# A nanobody on the C-terminal tail of a Bacillota acyltransferase

## The tail tryptophan and its surroundings

The most conspicuous feature of this site is a tryptophan, third from the end of the target sequence shown. It lies in a loop that runs to the C-terminus and offers a binder both greasy side chains and exposed backbone. The target is an acyltransferase from Bacillota, possibly one domain of the full protein. The binder is a nanobody, whose three variable loops (CDR1, CDR2 and CDR3) make the contacts. Every structure here is modelled, and every statement about binding is a computed prediction, not a measurement.

Target sequence: MLYRNTGLYLDSNQAVIEIGDHTFLNRRSEILCKQNVRIGSHCAISWDVTITDTDYHELEGTETTSPVVIGDHVWIGCRATILKGVTIGPGAVVAAGAVVSKDVPARTLVAGVPAKPIRDNVIWSL

Starting nanobody: QVQLVESGGGLVQAGGSLRLSCAASGATFIIALMTWFRQAPGKEREFVAAVRLDFGDTTYLPSVKGRFTISRDNAKNTVYLQMSSLKPEDTAVYYCGGIPPFSIATEGNVVYWGQGTQVTVSS

This is the structural model for those sequences.
Amino acid sequence: MLYRNTGLYLDSNQAVIEIGDHTFLNRRSEILCKQNVRIGSHCAISWDVTITDTDYHELEGTETTSPVVIGDHVWIGCRATILKGVTIGPGAVVAAGAVVSKDVPARTLVAGVPAKPIRDNVIWSL
Amino acid sequence: QVQLVESGGGLVQAGGSLRLSCAASGATFIIALMTWFRQAPGKEREFVAAVRLDFGDTTYLPSVKGRFTISRDNAKNTVYLQMSSLKPEDTAVYYCGGIPPFSIATEGNVVYWGQGTQVTVSS
Repeated sequence: MLYRNTGLYLDSNQAVIEIGDHTFLNRRSEILCKQNVRIGSHCAISWDVTITDTDYHELEGTETTSPVVIGDHVWIGCRATILKGVTIGPGAVVAAGAVVSKDVPARTLVAGVPAKPIRDNVIWSL
Repeated sequence: QVQLVESGGGLVQAGGSLRLSCAASGATFIIALMTWFRQAPGKEREFVAAVRLDFGDTTYLPSVKGRFTISRDNAKNTVYLQMSSLKPEDTAVYYCGGIPPFSIATEGNVVYWGQGTQVTVSS
């Protein structure tokens, strides 16, 4: 399920990455985890994707780490970035190059920097 | 290559029902989604329904949800559109479309089209 040059980085002794059955991460995609990143089953994570639950830099008075949860049957397009604290609902599609800083509802296509909803009630398949 | 052939269209009174069929032949394993679109005279082709061929999840144009049901018979390589409570505004040519993997169900992503079947709903 992990392609060439993928990275799963556990950056604390309490960090947990969970990846469901039939999910793949394509080439050069990485998960940077300080607390918790959970990815469901039947997801397609394209190449050069970054998923991180942390900013790695503290700003005074701000939280730097918050869990990432990705539901089942999510398609994350190439070069997308999933930021801390984001929940992505099942069946959602993240367009290529999108930067996701807010939750994505189920079966929603999001795109852009920052990512915004483009289409509801999407359906995609392998 | 994949070939799609629609059938089951016809003339029906408002409130009636029809079942459309879309038979697929050829290299059908390269299709991940089957869709129905329709085009009324003078209008753009619009999405009606789609089904995943593997797990059977569906989605519908809001105006037909609850009246139309898309289904599949993978053993026969056939997809159906059961249309109920038909209205004159449902009058259109109905097209079956095949979409390969890694695409959402939109008109621009359809790679294989059928020739269409006419549905006419009289008042």

Residues are numbered sequentially along each chain. The tryptophan is target W124, flanked by V122, I123, S125 and L126. Around this tail lie target A44, H73, W75 and V93, the strand residues L109 and R119, and the loop residues R107 and N121. In the starting nanobody, CDR1 contributes A32 and L33, CDR2 contributes R52, D54, F55 and T59, and CDR3 contributes P101, F102, I104, A105 and T106. This nanobody is the first parent. A mutant that is favored over its parent replaces it.

## The tail from I123 to L126

The first mutant carries A to G at position 32, F to G at position 102 and A to V at position 105. In the parent, A32 rests on target S125. F102 lies against target F24, A44, W75 and L126, and its backbone hydrogen-bonds with that of S125. A105 forms a similar backbone pair with target I123. The calculation strongly disfavors the triple mutant, and the parent stays. No trustworthy placement emerges for the altered residues. The likeliest reason is the glycine at 102, which removes an entire aromatic side chain from a hydrophobic patch, though the three mutations are not separated.

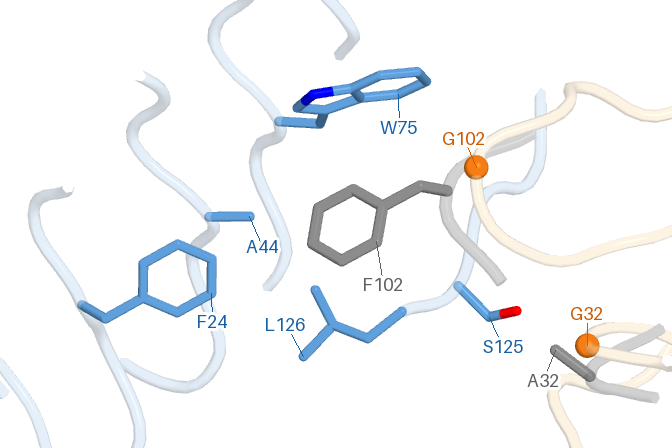
F102G and A32G in the nanobody, with the old side chains in gray, the new ones in orange and target residues F24, A44, W75, S125 and L126 in blue. Dashes in these pictures mark polar contacts in a single prediction; the description keeps to bonds found in a majority of the models.

The second mutant pairs L to F at position 33 with D to R at position 57. L33, in CDR1, sits against target I123, W124 and S125, while D57, in CDR2, makes only slight contact with I123. Binding is predicted to weaken greatly, so the parent is kept. The model again gives no reliable position for either new side chain. Phenylalanine may simply be too bulky where leucine already meets three target residues, but the charge reversal at 57 could matter as much.

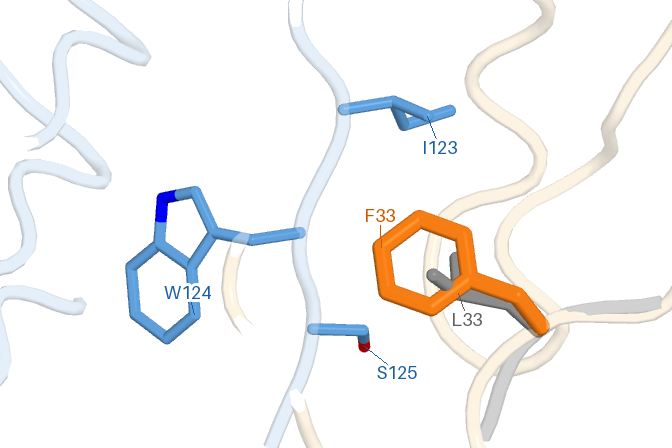
L33F laid onto the earlier design's pose, with target residues I123, W124 and S125.

## H73, A44 and R119

The next mutant has R to E at position 52 and T to D at position 106. R52 hydrogen-bonds to target H73 and also touches I123 and S125. T106, in CDR3, lies against target R119. This pair is disfavored by a wide margin, and the parent is unchanged. Neither new residue is placed with confidence. An acid at 106 should suit the positive R119, so suspicion falls on E52, which adds negative charge to a loop that already holds D54 and D57.

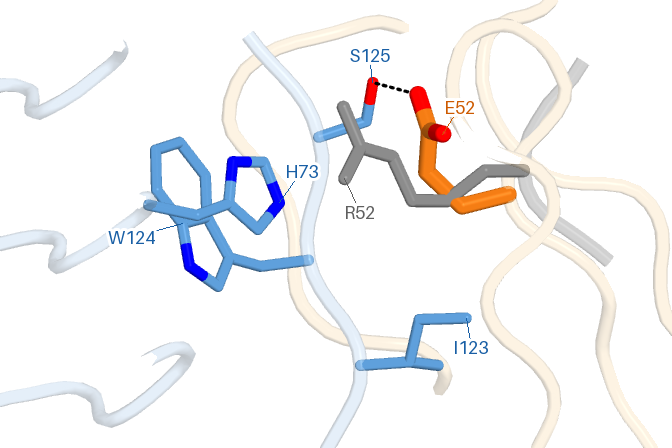
R52E, with target residues H73, I123, W124 and S125.

Two more positions change next: F to E at position 55 and F to M at position 102. F55, in CDR2, packs against target H42, and F102 has the hydrophobic and backbone contacts described above. This mutant is predicted to bind better than the parent, and both mutations are carried forward. M102 keeps A44, W75 and L126, gives up F24, gains W124 and retains the backbone hydrogen bonding with S125. E55 has no lasting contact with the target. Methionine is hydrophobic and flexible, which probably helps it follow this surface, but the share owed to E55 is unknown.

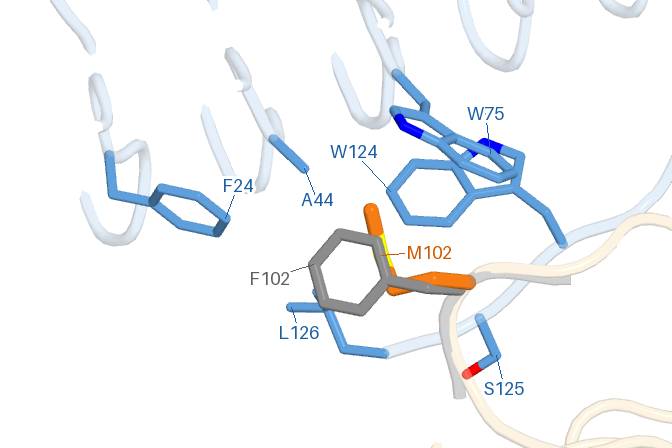
F102M, with target residues F24, A44, W75, W124, S125 and L126.

On this new parent, a triple mutant combines A to G at position 32, I to L at position 104 and T to D at position 106. A32 now only grazes target S125 and L126, I104 packs against V93 and V122, and T106 still lies on R119. The calculation turns sharply against the combination, and the parent remains. None of the three new residues has a dependable position. The contacts do not explain this result: leucine is a close relative of isoleucine, and aspartate should suit R119.

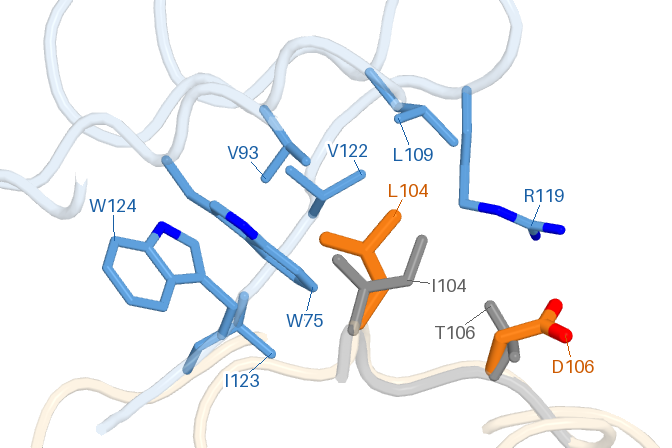
I104L and T106D laid onto the earlier design's pose, with target residues W75, V93, L109, R119, V122, I123 and W124.

The following mutant joins R to H at position 52, T to N at position 59 and P to Y at position 101. R52 keeps its hydrogen bond to target H73 and its contacts with I123 and S125. T59 hydrogen-bonds to target R107 and touches I123, and P101 covers L126. Predicted binding falls steeply, and the parent holds. The modelled pose is too uncertain to assign new contacts. Tyrosine is much larger than proline and may not fit against L126, although the other two mutations could also contribute.

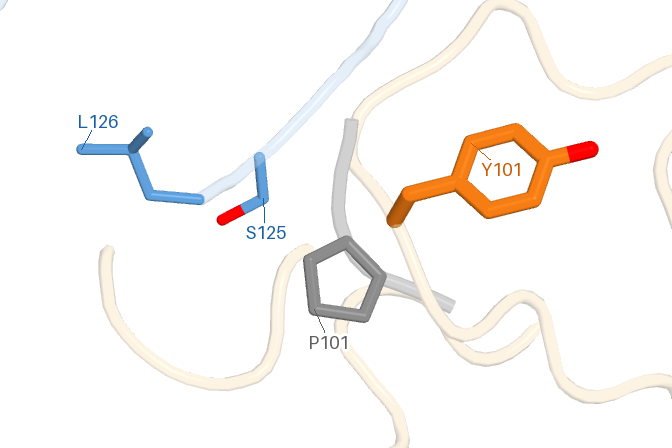
P101Y laid onto the earlier design's pose, with target residues S125 and L126.

Position 52 changes again, now R to S, together with D to N at position 54 and T to D at position 106. R52 has the contacts just described, D54 hydrogen-bonds to target S125, and T106 lies on R119. The calculation favors this mutant, which becomes the parent with all three mutations. S52 retains only faint contact with I123, W124 and S125. N54 uses its side chain to hydrogen-bond to the backbone of L126, and D106 forms a salt bridge with R119. Elsewhere E55 now packs on H73 and hydrogen-bonds to S125, and D57 packs on I123, while the backbone pairing of A105 with I123 disappears. The new pairing of opposite charges at R119 is a plausible source of the gain, but it arrives with two other mutations.

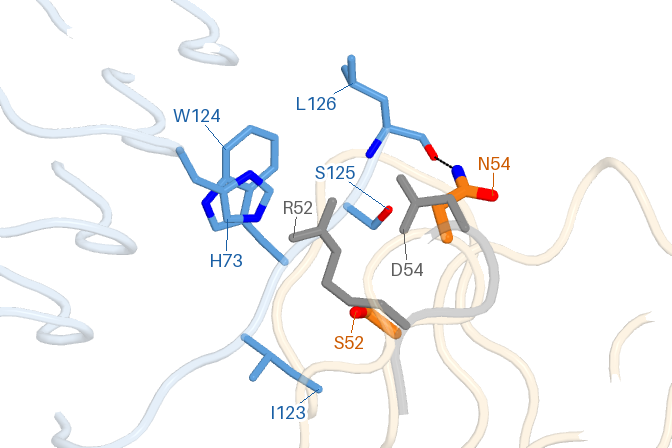
R52S and D54N, with target residues H73, I123, W124, S125 and L126.

## L109 and R107

Three hydrophobic residues are altered next: I to S at position 30, I to V at position 99 and I to L at position 104. I30 and I99 have no lasting contact with the target. I104 lies loosely among target W75, V93, L109, R119, V122 and I123. Together the mutations are predicted to strengthen binding, and all three pass into the new parent. S30 and V99 remain without steady contacts, whereas L104 now packs on L109, and N54 gains a hydrogen bond to S125. The different shape of leucine may suit L109 better, but the effects of the other two mutations cannot be separated from it.

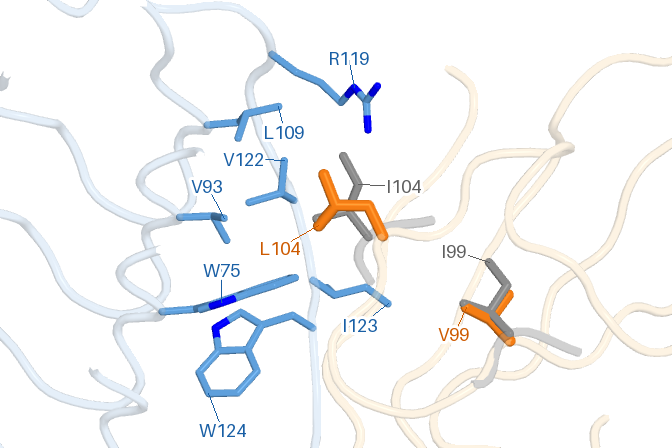
I104L and I99V, with target residues W75, V93, L109, R119, V122, I123 and W124.

The mutant that follows has T to Y at position 58 and S to L at position 103. The backbone of T58 hydrogen-bonds to target R107, and S103 has slight contact with W75, I123 and W124. This mutant is disfavored, plainly but less severely than most of the rejected ones, and the parent stays. Y58 keeps the backbone hydrogen bond, L103 touches only W75, and N54 loses its bond to S125. That lost polar contact may account for part of the drop, since the two larger side chains bring no firm contact in return.

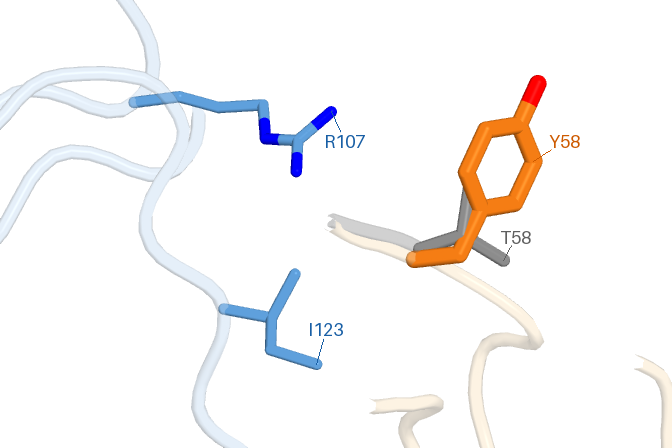
T58Y, with target residues R107 and I123.

## N121 and the end of the tail

Another triple mutant carries A to L at position 32, T to L at position 59 and P to R at position 101. A32 packs on target S125. The side chain of T59 hydrogen-bonds to the backbone of N121 and also touches I123, and P101 lies on L126. The mutant is heavily disfavored, so the parent survives. Yet the new side chains are far from idle: L32 and R101 both pack on L126, L59 spreads over R107, N121, V122 and I123, and L104 adds V122. In exchange, N54 loses its bond to S125 and E55 no longer packs on H73. Leucine at 59 cannot make a side-chain hydrogen bond, so the added greasy contact may not repay the lost polar ones.

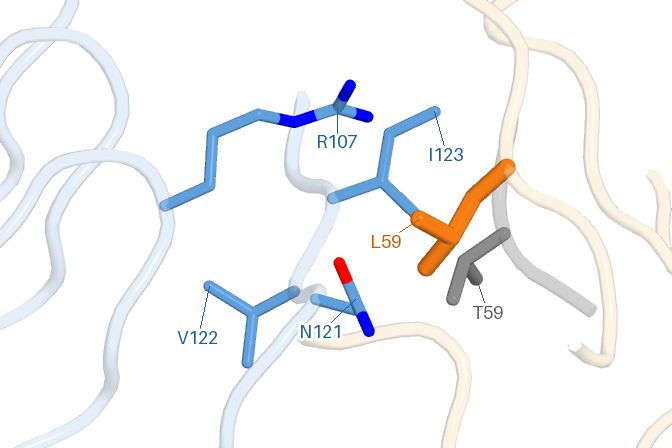
T59L, with target residues R107, N121, V122 and I123.

Next come N to Q at position 54, L to A at position 104 and D to S at position 106. N54 hydrogen-bonds to target S125 and to the backbone of L126, L104 packs on L109, and D106 holds its salt bridge with R119. A large loss of binding is predicted, and the parent is retained. Q54 only brushes S125 and L126, A104 has weak contact with W75, R119 and I123, and S106 lightly meets R119. The probable cause is cumulative: polar, hydrophobic and charged anchors all weaken at once.

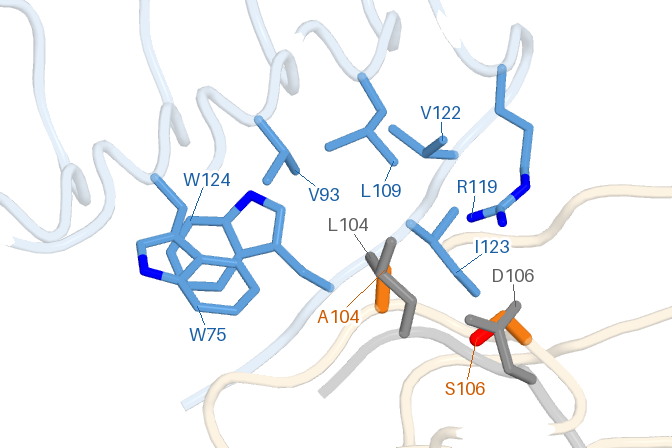
L104A and D106S, with target residues W75, V93, L109, R119, V122, I123 and W124.

A double mutant then places I for A at position 50 and W for P at position 101. A50, in CDR2, has only slight contact with target I123, while P101 covers L126. The calculation rejects this mutant by a large margin, leaving the parent in place. No clear binding arrangement is recovered. Both mutations add considerable bulk, which this close-fitting surface may not accommodate.

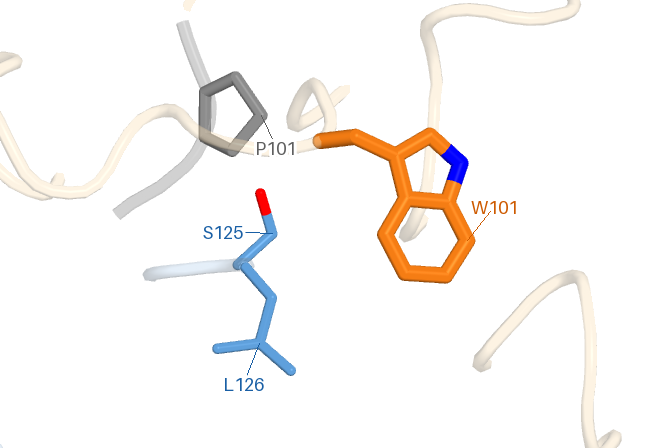
P101W, with target residues S125 and L126.

CDR2 alone is altered in the next mutant, with N to E at position 54, D to H at position 57 and T to K at position 59. N54 has its two hydrogen bonds, to target S125 and the backbone of L126. D57 packs on I123, and T59 bonds to the backbone of N121 while touching I123. The result is a severe predicted weakening, and the parent stands. The new side chains have no well-defined positions. Lysine at 59 brings positive charge into the neighborhood of R107, a possible source of repulsion, but the three mutations cannot be told apart.

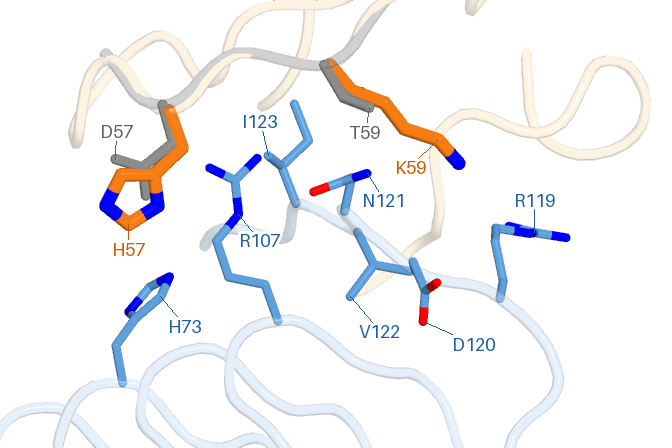
T59K and D57H laid onto the earlier design's pose, with target residues H73, R107, R119, D120, N121, V122 and I123.

## L109 and R119 together

A further mutant combines T to Y at position 58, L to S at position 104 and D to F at position 106. T58 offers its backbone hydrogen bond to target R107, L104 packs on L109, and D106 pairs with R119. The calculation disfavors the set strongly, and the parent is unchanged. Y58 preserves the backbone bond, and F106 packs on L109, R119 and V122, but S104 has only faint contact with W75, I123 and W124. L33 gains S125, while N54 loses both hydrogen bonds and M102 loses W124. Phenylalanine cannot replace the salt bridge with R119, which may outweigh its added hydrophobic contact.

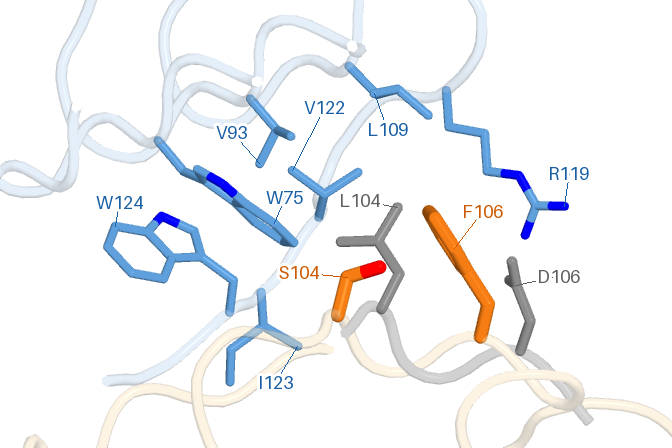
L104S and D106F, with target residues W75, V93, L109, R119, V122, I123 and W124.

L to S at position 104 also appears with A to T at position 32. L104 packs on target L109, and A32 on S125. Predicted binding drops sharply, and the parent is kept. The model does not settle on a convincing pose. Serine is small and polar, a poor substitute for leucine beside L109, though the contribution of T32 is not isolated.

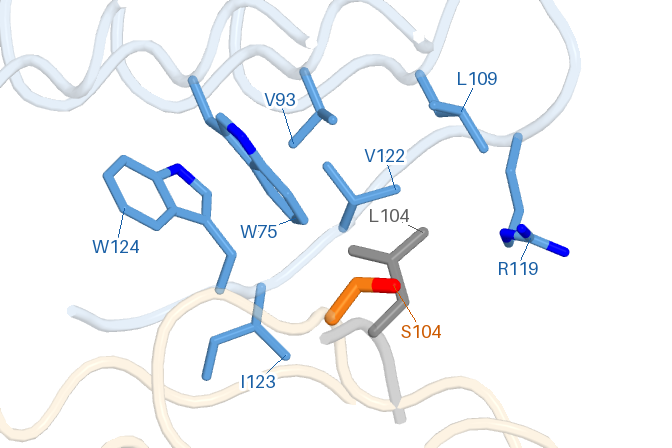
L104S, with target residues W75, V93, L109, R119, V122, I123 and W124.

## The complete interface

The overall best design is therefore the parent established by I30S, I99V and I104L. It also carries F55E, F102M, R52S, D54N and T106D, and it is predicted to bind far better than the starting nanobody, with a confidently modelled interface.

Best nanobody: QVQLVESGGGLVQAGGSLRLSCAASGATFSIALMTWFRQAPGKEREFVAAVSLNEGDTTYLPSVKGRFTISRDNAKNTVYLQMSSLKPEDTAVYYCGGVPPMSLADEGNVVYWGQGTQVTVSS

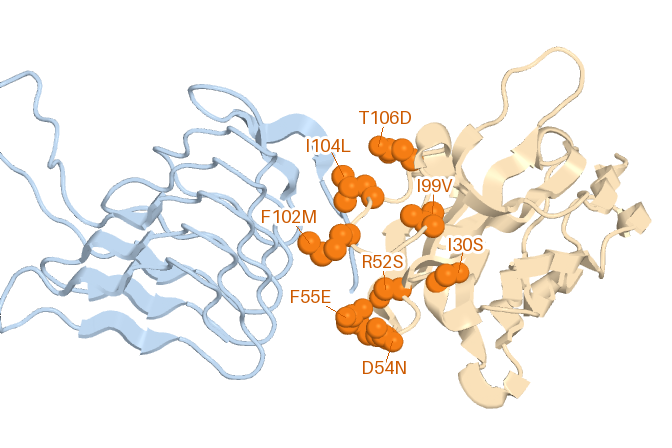
The whole complex, with the target in pale blue, the nanobody in pale orange and the side chains that differ from the start shown as orange spheres.

## What this target wants from a binder

The predictions favor a binder that follows the tail with compact side chains and fixes its edges with polar ones. At 102, a flexible hydrophobic residue such as methionine suits A44, W75, W124 and L126, while glycine appears only in a failed combination. Leucine at 104 suits L109; alanine and serine there accompany large losses. Aspartate at 106 matches the positive R119, yet it also appears in two rejected mutants, so it cannot rescue unsuitable partners.

In CDR2, asparagine at 54 serves S125 and the backbone of L126, glutamate at 55 reaches H73 and S125, and threonine at 59 combines a hydrogen bond to N121 with contact on I123. Aspartate at 57 also lies on I123, and both basic replacements occur in failed sets. Serine is accepted at 52, whereas glutamate and histidine are not in the combinations tried. The backbone bond from 58 to R107 survives a tyrosine, but neither mutant with that tyrosine is favored.

The predictions also favor keeping alanine at 32, leucine at 33 and proline at 101, where every replacement tried belongs to a rejected mutant. What to avoid is extra bulk against the tail, loss of the greasy contact at L109, and hydrophobic surface bought at the price of hydrogen bonds or the salt bridge. Because nearly every mutation was tested in company, these are preferences for whole sets of changes, not proven effects of single residues.